The target is the killer suppression protein HigA from Shewanella, possibly represented here by a single domain. The site is a mostly helical surface, bordered by a loop and a strand, that mixes charged side chains with hydrophobic ones.

Target sequence: MEISFSSKELRVICEQQCEADRQLGESVARVLRARLTDLFAVERYDDMPLGNVRIAFIDSEECITIDIKDGVVMCLISGHMNTPRTLAKTIDWAKVSRLKLVYIGTNL

Starting antibody Fv: VH: QVQLQESGAEVMKPGASVKISCKATGYNFILHFIEWVKQRPGHGLEWIGEILPLFNSTYYNEKFKGKATFTADTSSNTAYMQLSSLTSEDSAVYYCARGPFYFDYWGQGTTLTVSS VL: DIELTQSPATLSVTPGDSVSLSCRASQSVSNELHWYQQKSHESPRLLIKYATRLHSGIPSRFSGSGSGTDFTLSINSVETEDFGMYFCQQSYSDTLTFGGGTKLEIK

The two are predicted to dock like this:
Amino acid sequence: MEISFSSKELRVICEQQCEADRQLGESVARVLRARLTDLFAVERYDDMPLGNVRIAFIDSEECITIDIKDGVVMCLISGHMNTPRTLAKTIDWAKVSRLKLVYIGTNL
Amino acid sequence: QVQLQESGAEVMKPGASVKISCKATGYNFILHFIEWVKQRPGHGLEWIGEILPLFNSTYYNEKFKGKATFTADTSSNTAYMQLSSLTSEDSAVYYCARGPFYFDYWGQGTTLTVSS
Amino acid sequence: DIELTQSPATLSVTPGDSVSLSCRASQSVSNELHWYQQKSHESPRLLIKYATRLHSGIPSRFSGSGSGTDFTLSINSVETEDFGMYFCQQSYSDTLTFGGGTKLEIK
């Protein structure tokens, strides 16, 4: 899947080891990078091999929540300009190929 | 077919350094961790650490910090491990493997002999 | 570091026997326990991942069970190609560790 970032800070945490290690610790940062490589490799969010991947609602918006380590999670929304939807107006996640990372932390 | 091809056997003197290569074919090299493992004759397996080529990020077993250094060349799909300040305790077979967490493909192993 | 203790150290069997190999962790590793086979002069080969999941291309006579601290690799009706070393490995902690191995040999 393709991954974009809602902020420069989130992008730096994902892409730069020194900053990730400083903010999250080496242990959590290592697992974050493993989750990112799994996301890049899968075609659909539900093909994720690890992370207790689930759909949640945050402020009435659907997001994908993935466990990292030590209570740290990552949250992603659809990264499409026109998000695929079902007839019931919910997100058709089977047609979503782009995600946007919006949160890394312990509190939803 | 996923394959990891390691460099050939090495005979080294104490105090030298050696660089072992691991060439990957048959998969997207940058999207997978490369793990390094040591096996001494009659001993078990020891995990040395890993590199993720995508971000050039490394993670080392504390026992091997200062001994081992990982690099990756994404243009040749090759990972490297350098071992420094060699002693007889470094004589072993060294494997590269594809991770993370479990190791689904392994190189053929590189035998290192450090003799005085 | 999490210590993995494998037992027995050596297991002598006749082809056609069914066997169980034990791996015990010094603290809980949840389901993050993996099994490998290593034949003489060969690289290790992944058999089982996450305690119970058979790796692609591995014969169904291999199975894994357990969680937490106690894990078992089972081979139903051992074949001649199954003789060799068997290792467990955990990925729960930041430092990955291997068990000392069990040698499966012909009686």

Residues are numbered sequentially along each chain, not by an antibody scheme. Binder residues are marked VH or VL, and unmarked residues belong to the target. All structures and effects on binding described here come from computation, with no experiment behind them. Each trial makes one swap in the incumbent, the best design up to that point.

Trial 1 makes the swap VH S57T in CDR-H2, where the serine lies against Q17 and R33 and hydrogen-bonds to R33. The modelled interface deteriorates sharply. The variant has no reliable pose, so its contacts cannot be assigned. Threonine keeps the hydroxyl, which suggests that its extra methyl group is hard to accommodate.

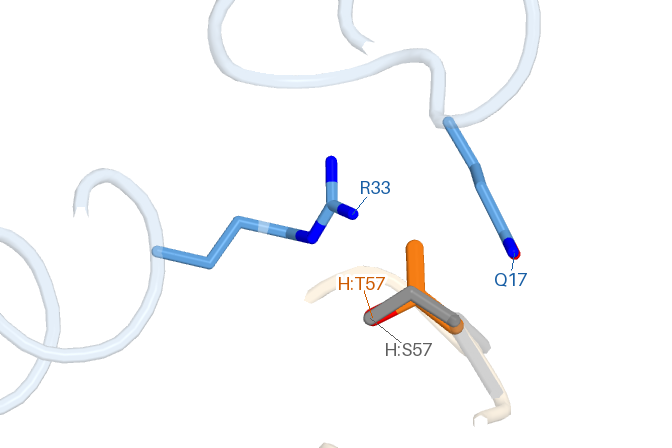
VH S57T beside Q17 and R33, with the old side chain in gray, the new one in orange and target residues in blue. Here and below, any dashes link polar atoms that lie close in one sampled model; the text goes by what most predictions agree on, which may be fewer bonds.

Trial 2 tests VH F55P, replacing a CDR-H2 ring that rests on E15 and R33. The swap is predicted to weaken binding greatly, and the antibody cannot be placed with confidence. Proline removes the aromatic surface and restricts the backbone, and either could be responsible.

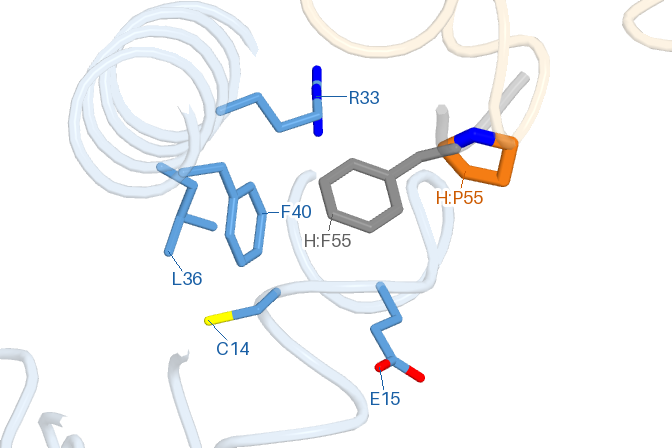
VH F55P, laid onto the earlier design's pose, with C14, E15, R33, L36 and F40.

In trial 3, VH P100L replaces a CDR-H3 proline that only grazes A34. A large destabilization of the complex is predicted, with no dependable binding geometry. So slight a contact hardly explains this; the proline may shape the loop, or leucine may be too bulky.

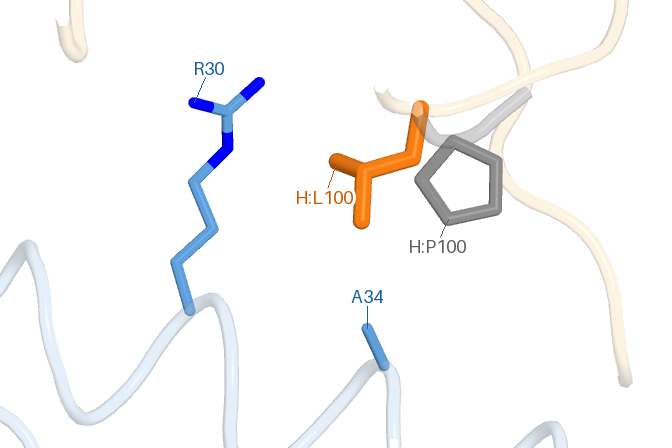
VH P100L with R30 and A34.

Trial 4 introduces VH F101Y at the next CDR-H3 position, whose ring contacts A34 and L50. The modelled interface improves, and the variant becomes the incumbent. Tyrosine retains both contacts and adds a hydrogen bond to R35. Elsewhere, VH F33 gains T37 and VL Y50 gains P49, while VH E50 loses its packing against R30 and VH L52 its packing against R33. The likely benefit is a hydroxyl that reaches a polar partner while the ring stays on hydrophobic surface.

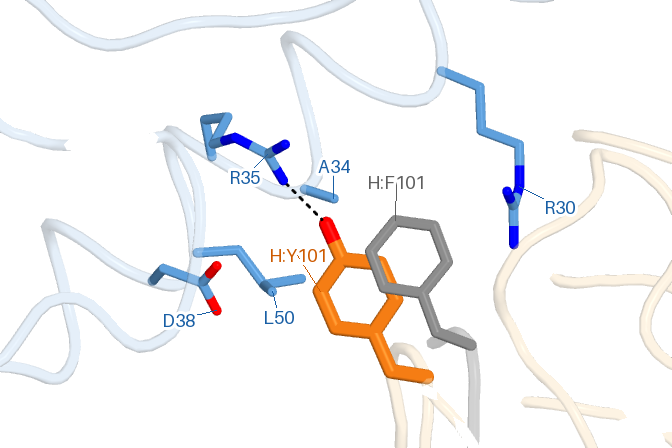
VH F101Y with R30, A34, R35, D38 and L50.

Trial 5 applies VH S57L to the serine that touches Q17 and hydrogen-bonds to R33. Predicted binding is far weaker, and no credible pose emerges. Leucine cannot make the side-chain hydrogen bond and, like threonine, probably needs more room than is available.

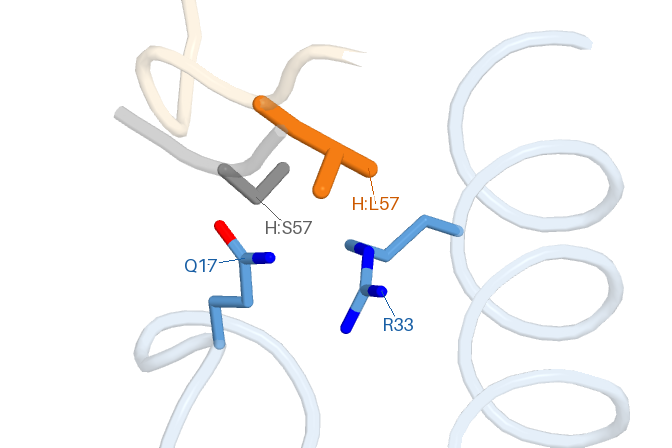
VH S57L with Q17 and R33.

Trial 6 examines VH F33D in CDR-H1, where the phenylalanine covers R33, A34 and T37. The complex is predicted to be strongly destabilized, and its arrangement is uncertain. Although aspartate could in principle pair with R33, a short charged group is probably a poor substitute for a broad ring across this helix.

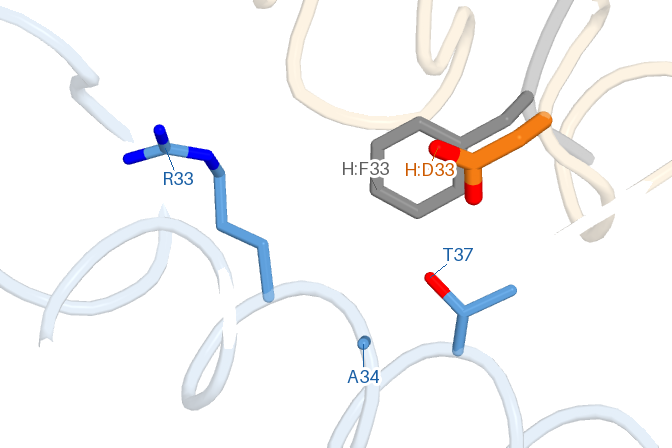
VH F33D with R33, A34 and T37.

In trial 7, VH S57Q puts an amide in place of the hydroxyl that bonds to R33 beside Q17. The modelled interface deteriorates severely, leaving no trustworthy pose. Hydrogen-bonding ability alone seems insufficient: threonine, leucine and glutamine differ in polarity but are all larger than serine, which points to limited space.

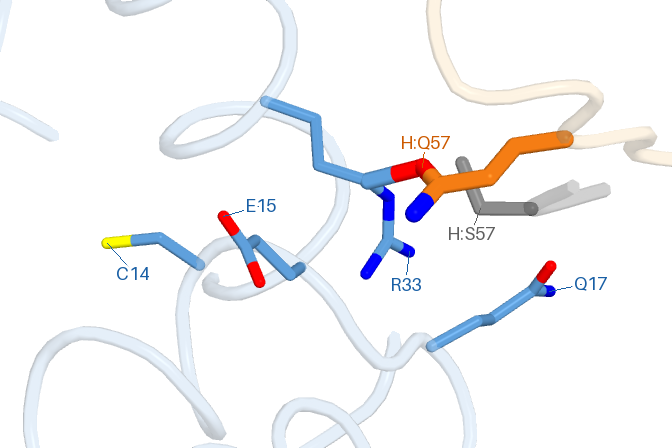
VH S57Q with C14, E15, Q17 and R33.

Trial 8 makes the swap VH F55L, at a ring that in the incumbent touches C14 as well as E15 and R33. It is predicted to weaken binding. Leucine keeps E15 and R33 but no longer reaches C14. Together with the proline result, this suggests that the patch needs the span of an aromatic ring.

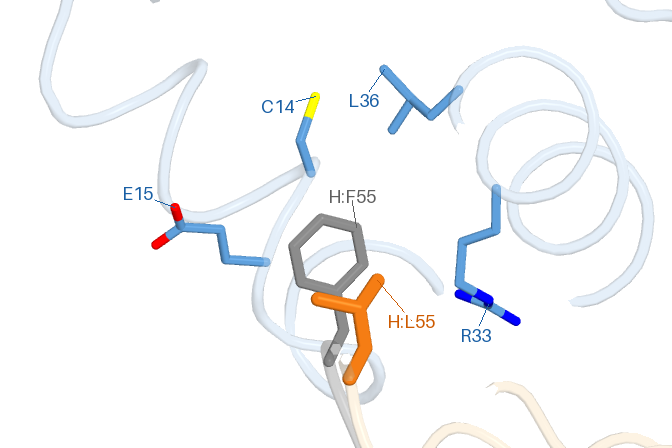
VH F55L with C14, E15, R33 and L36.

Trial 9 tests VH L31Q, replacing a CDR-H1 leucine that leans on F40. The swap is predicted to stabilize the complex and joins VH F101Y in the incumbent. Glutamine also leans on F40, so the contacts do not explain the gain. One possibility is that its methylene groups preserve the packing while its amide is better suited to solvent.

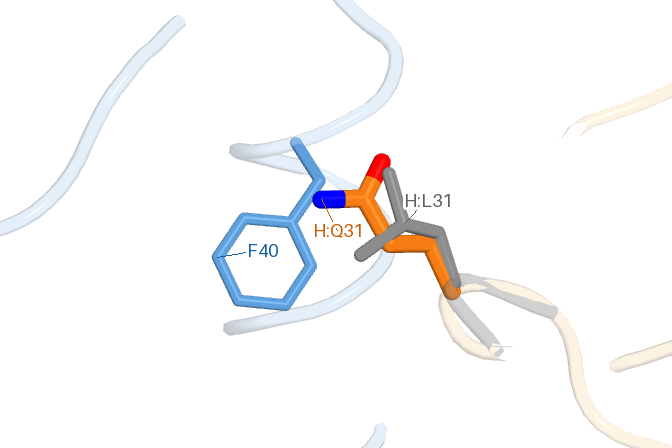
VH L31Q with F40.

In trial 10, VH L52A shortens a CDR-H2 side chain that now meets both R33 and T37. Predicted binding weakens greatly. Alanine makes no persistent target contact; VH F55 loses E15 and picks up L36, and VH Q31 reaches A41. The leucine probably fills space against the helix and helps position its neighbours.

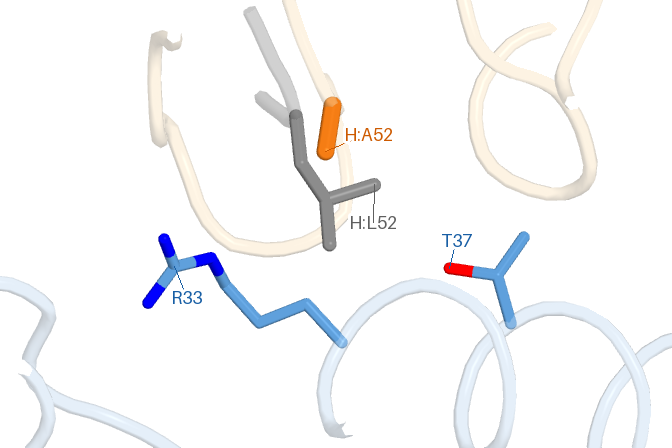
VH L52A with R33 and T37.

Trial 11 is the reversion VH Y101F. In the incumbent, the tyrosine contacts A34, D38 and L50 and hydrogen-bonds to R35 and D38. The modelled interface deteriorates. Phenylalanine holds only A34 and L50, while VL E32 loses L50 and VL Y50 loses P49. This agrees with trial 4 and suggests that the hydroxyl both supplies polar bonds and steadies the adjacent VL contacts.

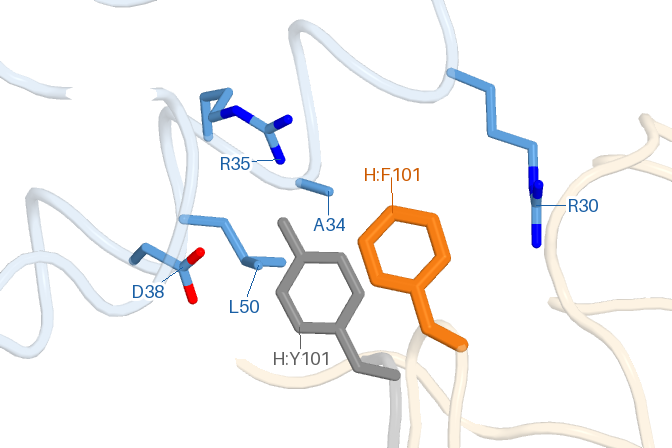
VH Y101F with R30, A34, R35, D38 and L50.

Trial 12 introduces VH T58V at a CDR-H2 residue whose backbone hydrogen-bonds to Q17. The modelled interface is essentially unchanged, and the incumbent stands. Valine keeps the bond, as expected for a similarly shaped residue interacting through its main chain.

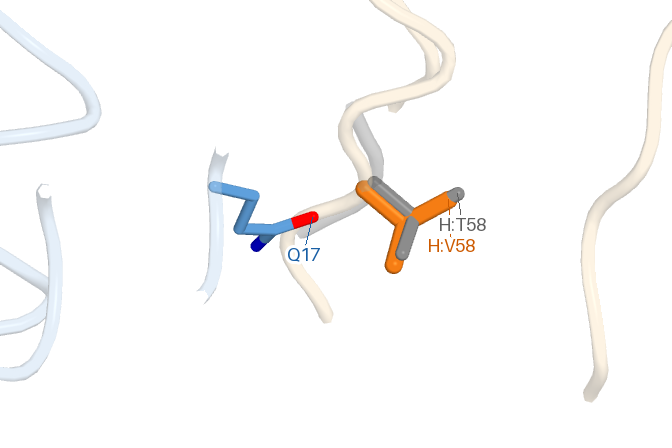
VH T58V with Q17.

Trial 13 examines VL E32L in CDR-L1, where the glutamate lies against L50. Predicted binding stays about level, so the swap is not retained. Leucine makes the same contact, which apparently gains little from a more hydrophobic partner.

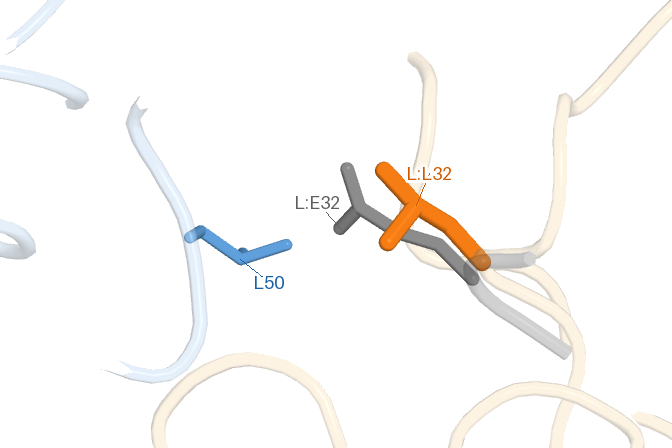
VL E32L with L50.

In trial 14, VH F55Y adds a hydroxyl to the ring spanning C14, E15 and R33. The predicted stability of the complex hardly moves, and phenylalanine stays. Tyrosine preserves these contacts without a new hydrogen bond. The ring, absent from the proline and leucine variants, appears to be what matters.

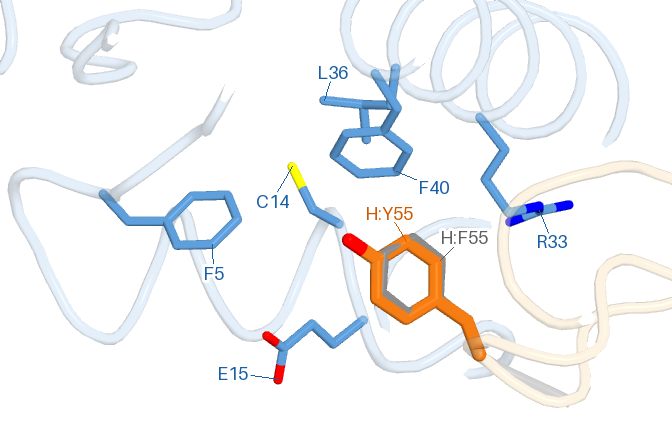
VH F55Y with F5, C14, E15, R33, L36 and F40.

Trial 15 applies VH F33V to the ring covering R33, A34 and T37. The modelled interface deteriorates sharply. Valine only brushes T37, a residue that VH L52 loses and VH P100 gains. Since both aspartate and valine fare badly, the shared problem is probably the loss of a large, flat side chain.

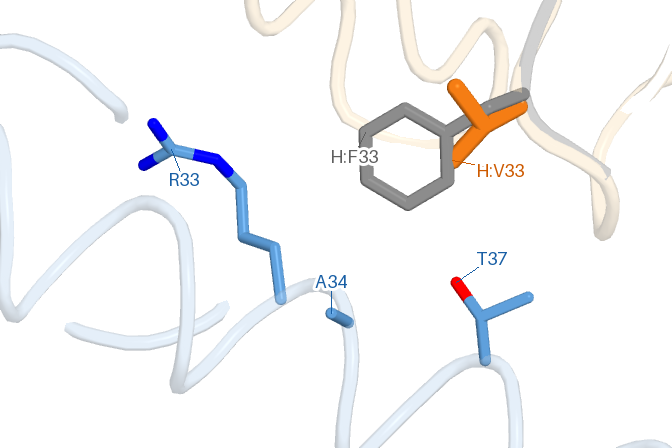
VH F33V with R33, A34 and T37.

Trial 16 makes the swap VL Y50L in CDR-L2, where the tyrosine sits against the target loop at P49 and L50. It is predicted to strengthen binding and is carried forward. Leucine keeps both contacts, although a salt bridge between VH K65 and E26 disappears. The contacts offer no clear explanation, but a smaller aliphatic side chain may fit this nonpolar loop more closely.

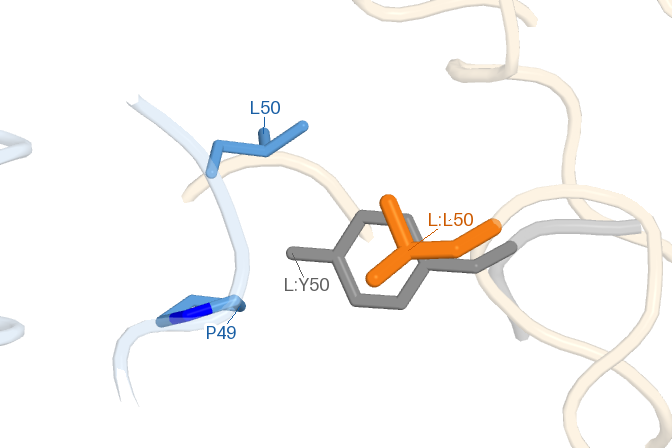
VL Y50L with P49 and L50.

Trial 17 tests VH Y59L, replacing a CDR-H2 tyrosine that lies along E26 and R30. The swap is predicted to destabilize the complex. Leucine still touches both residues, so the cause is not evident from the contacts. An aromatic face may suit these long charged side chains better, particularly the guanidinium group of R30.

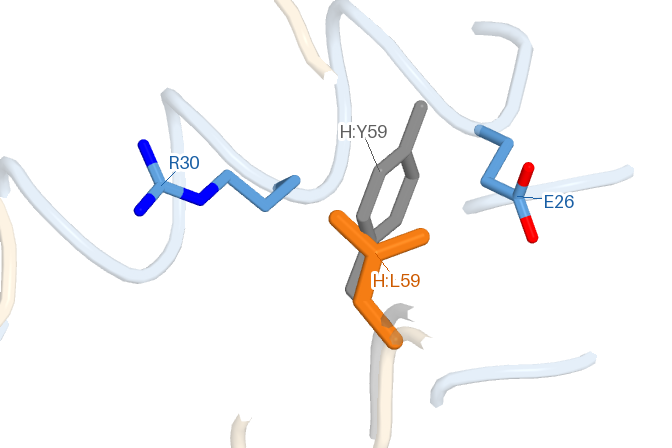
VH Y59L with E26 and R30.

In trial 18, VH I34M alters a CDR-H1 residue with no lasting target contact. The modelled interface is much the same, and the incumbent is kept. Methionine also stays clear of the target, consistent with a conservative change outside the binding surface.

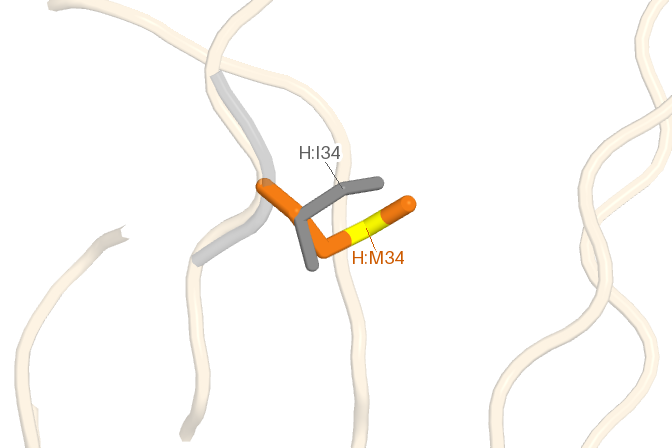
VH I34M, with no target residue close enough to be drawn.

The best design overall is VH L31Q + VH F101Y + VL Y50L. Its interface is confidently modelled, and it is predicted to bind far better than the starting antibody.

Final sequence: VH: QVQLQESGAEVMKPGASVKISCKATGYNFIQHFIEWVKQRPGHGLEWIGEILPLFNSTYYNEKFKGKATFTADTSSNTAYMQLSSLTSEDSAVYYCARGPYYFDYWGQGTTLTVSS VL: DIELTQSPATLSVTPGDSVSLSCRASQSVSNELHWYQQKSHESPRLLIKLATRLHSGIPSRFSGSGSGTDFTLSINSVETEDFGMYFCQQSYSDTLTFGGGTKLEIK

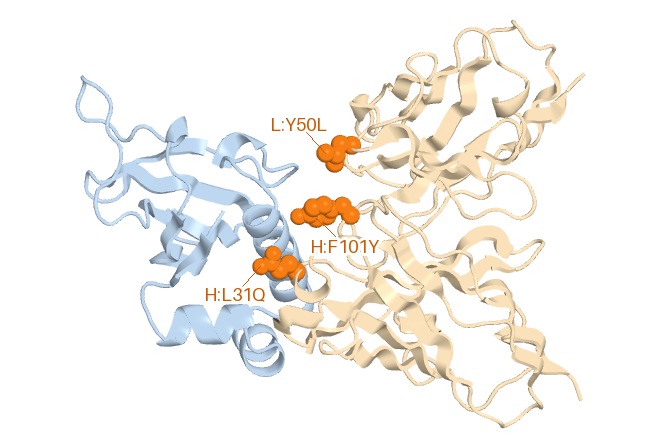
The final complex, with the target in pale blue, the binder in pale orange and side chains that differ from the start as orange spheres.

The predictions favor a binder that covers the helix around R33, A34 and T37 with phenylalanine at VH 33 and leucine at VH 52. They also favor serine at VH 57 to bond with R33, proline at VH 100, phenylalanine or tyrosine at VH 55 to span C14, E15 and R33, and tyrosine at VH 59 along E26 and R30. Tyrosine at VH 101 joins packing against A34 and L50 to hydrogen bonds with R35 and D38. Glutamine is preferred to leucine at VH 31 beside F40, and leucine to tyrosine at VL 50 beside P49 and L50.

The modelled salt bridges from VH E50 to R30 and from VL D94 to K69 persist, as does VH L54 against F40, but these positions are untested. VH 34, VH 58 and VL 32 each tolerate the one swap tried. The changes the predictions disfavor are enlarging VH S57, shrinking VH F33 or VH L52, replacing VH P100 with leucine, giving up the ring at VH 55 or VH 59, and removing the hydroxyl of VH Y101.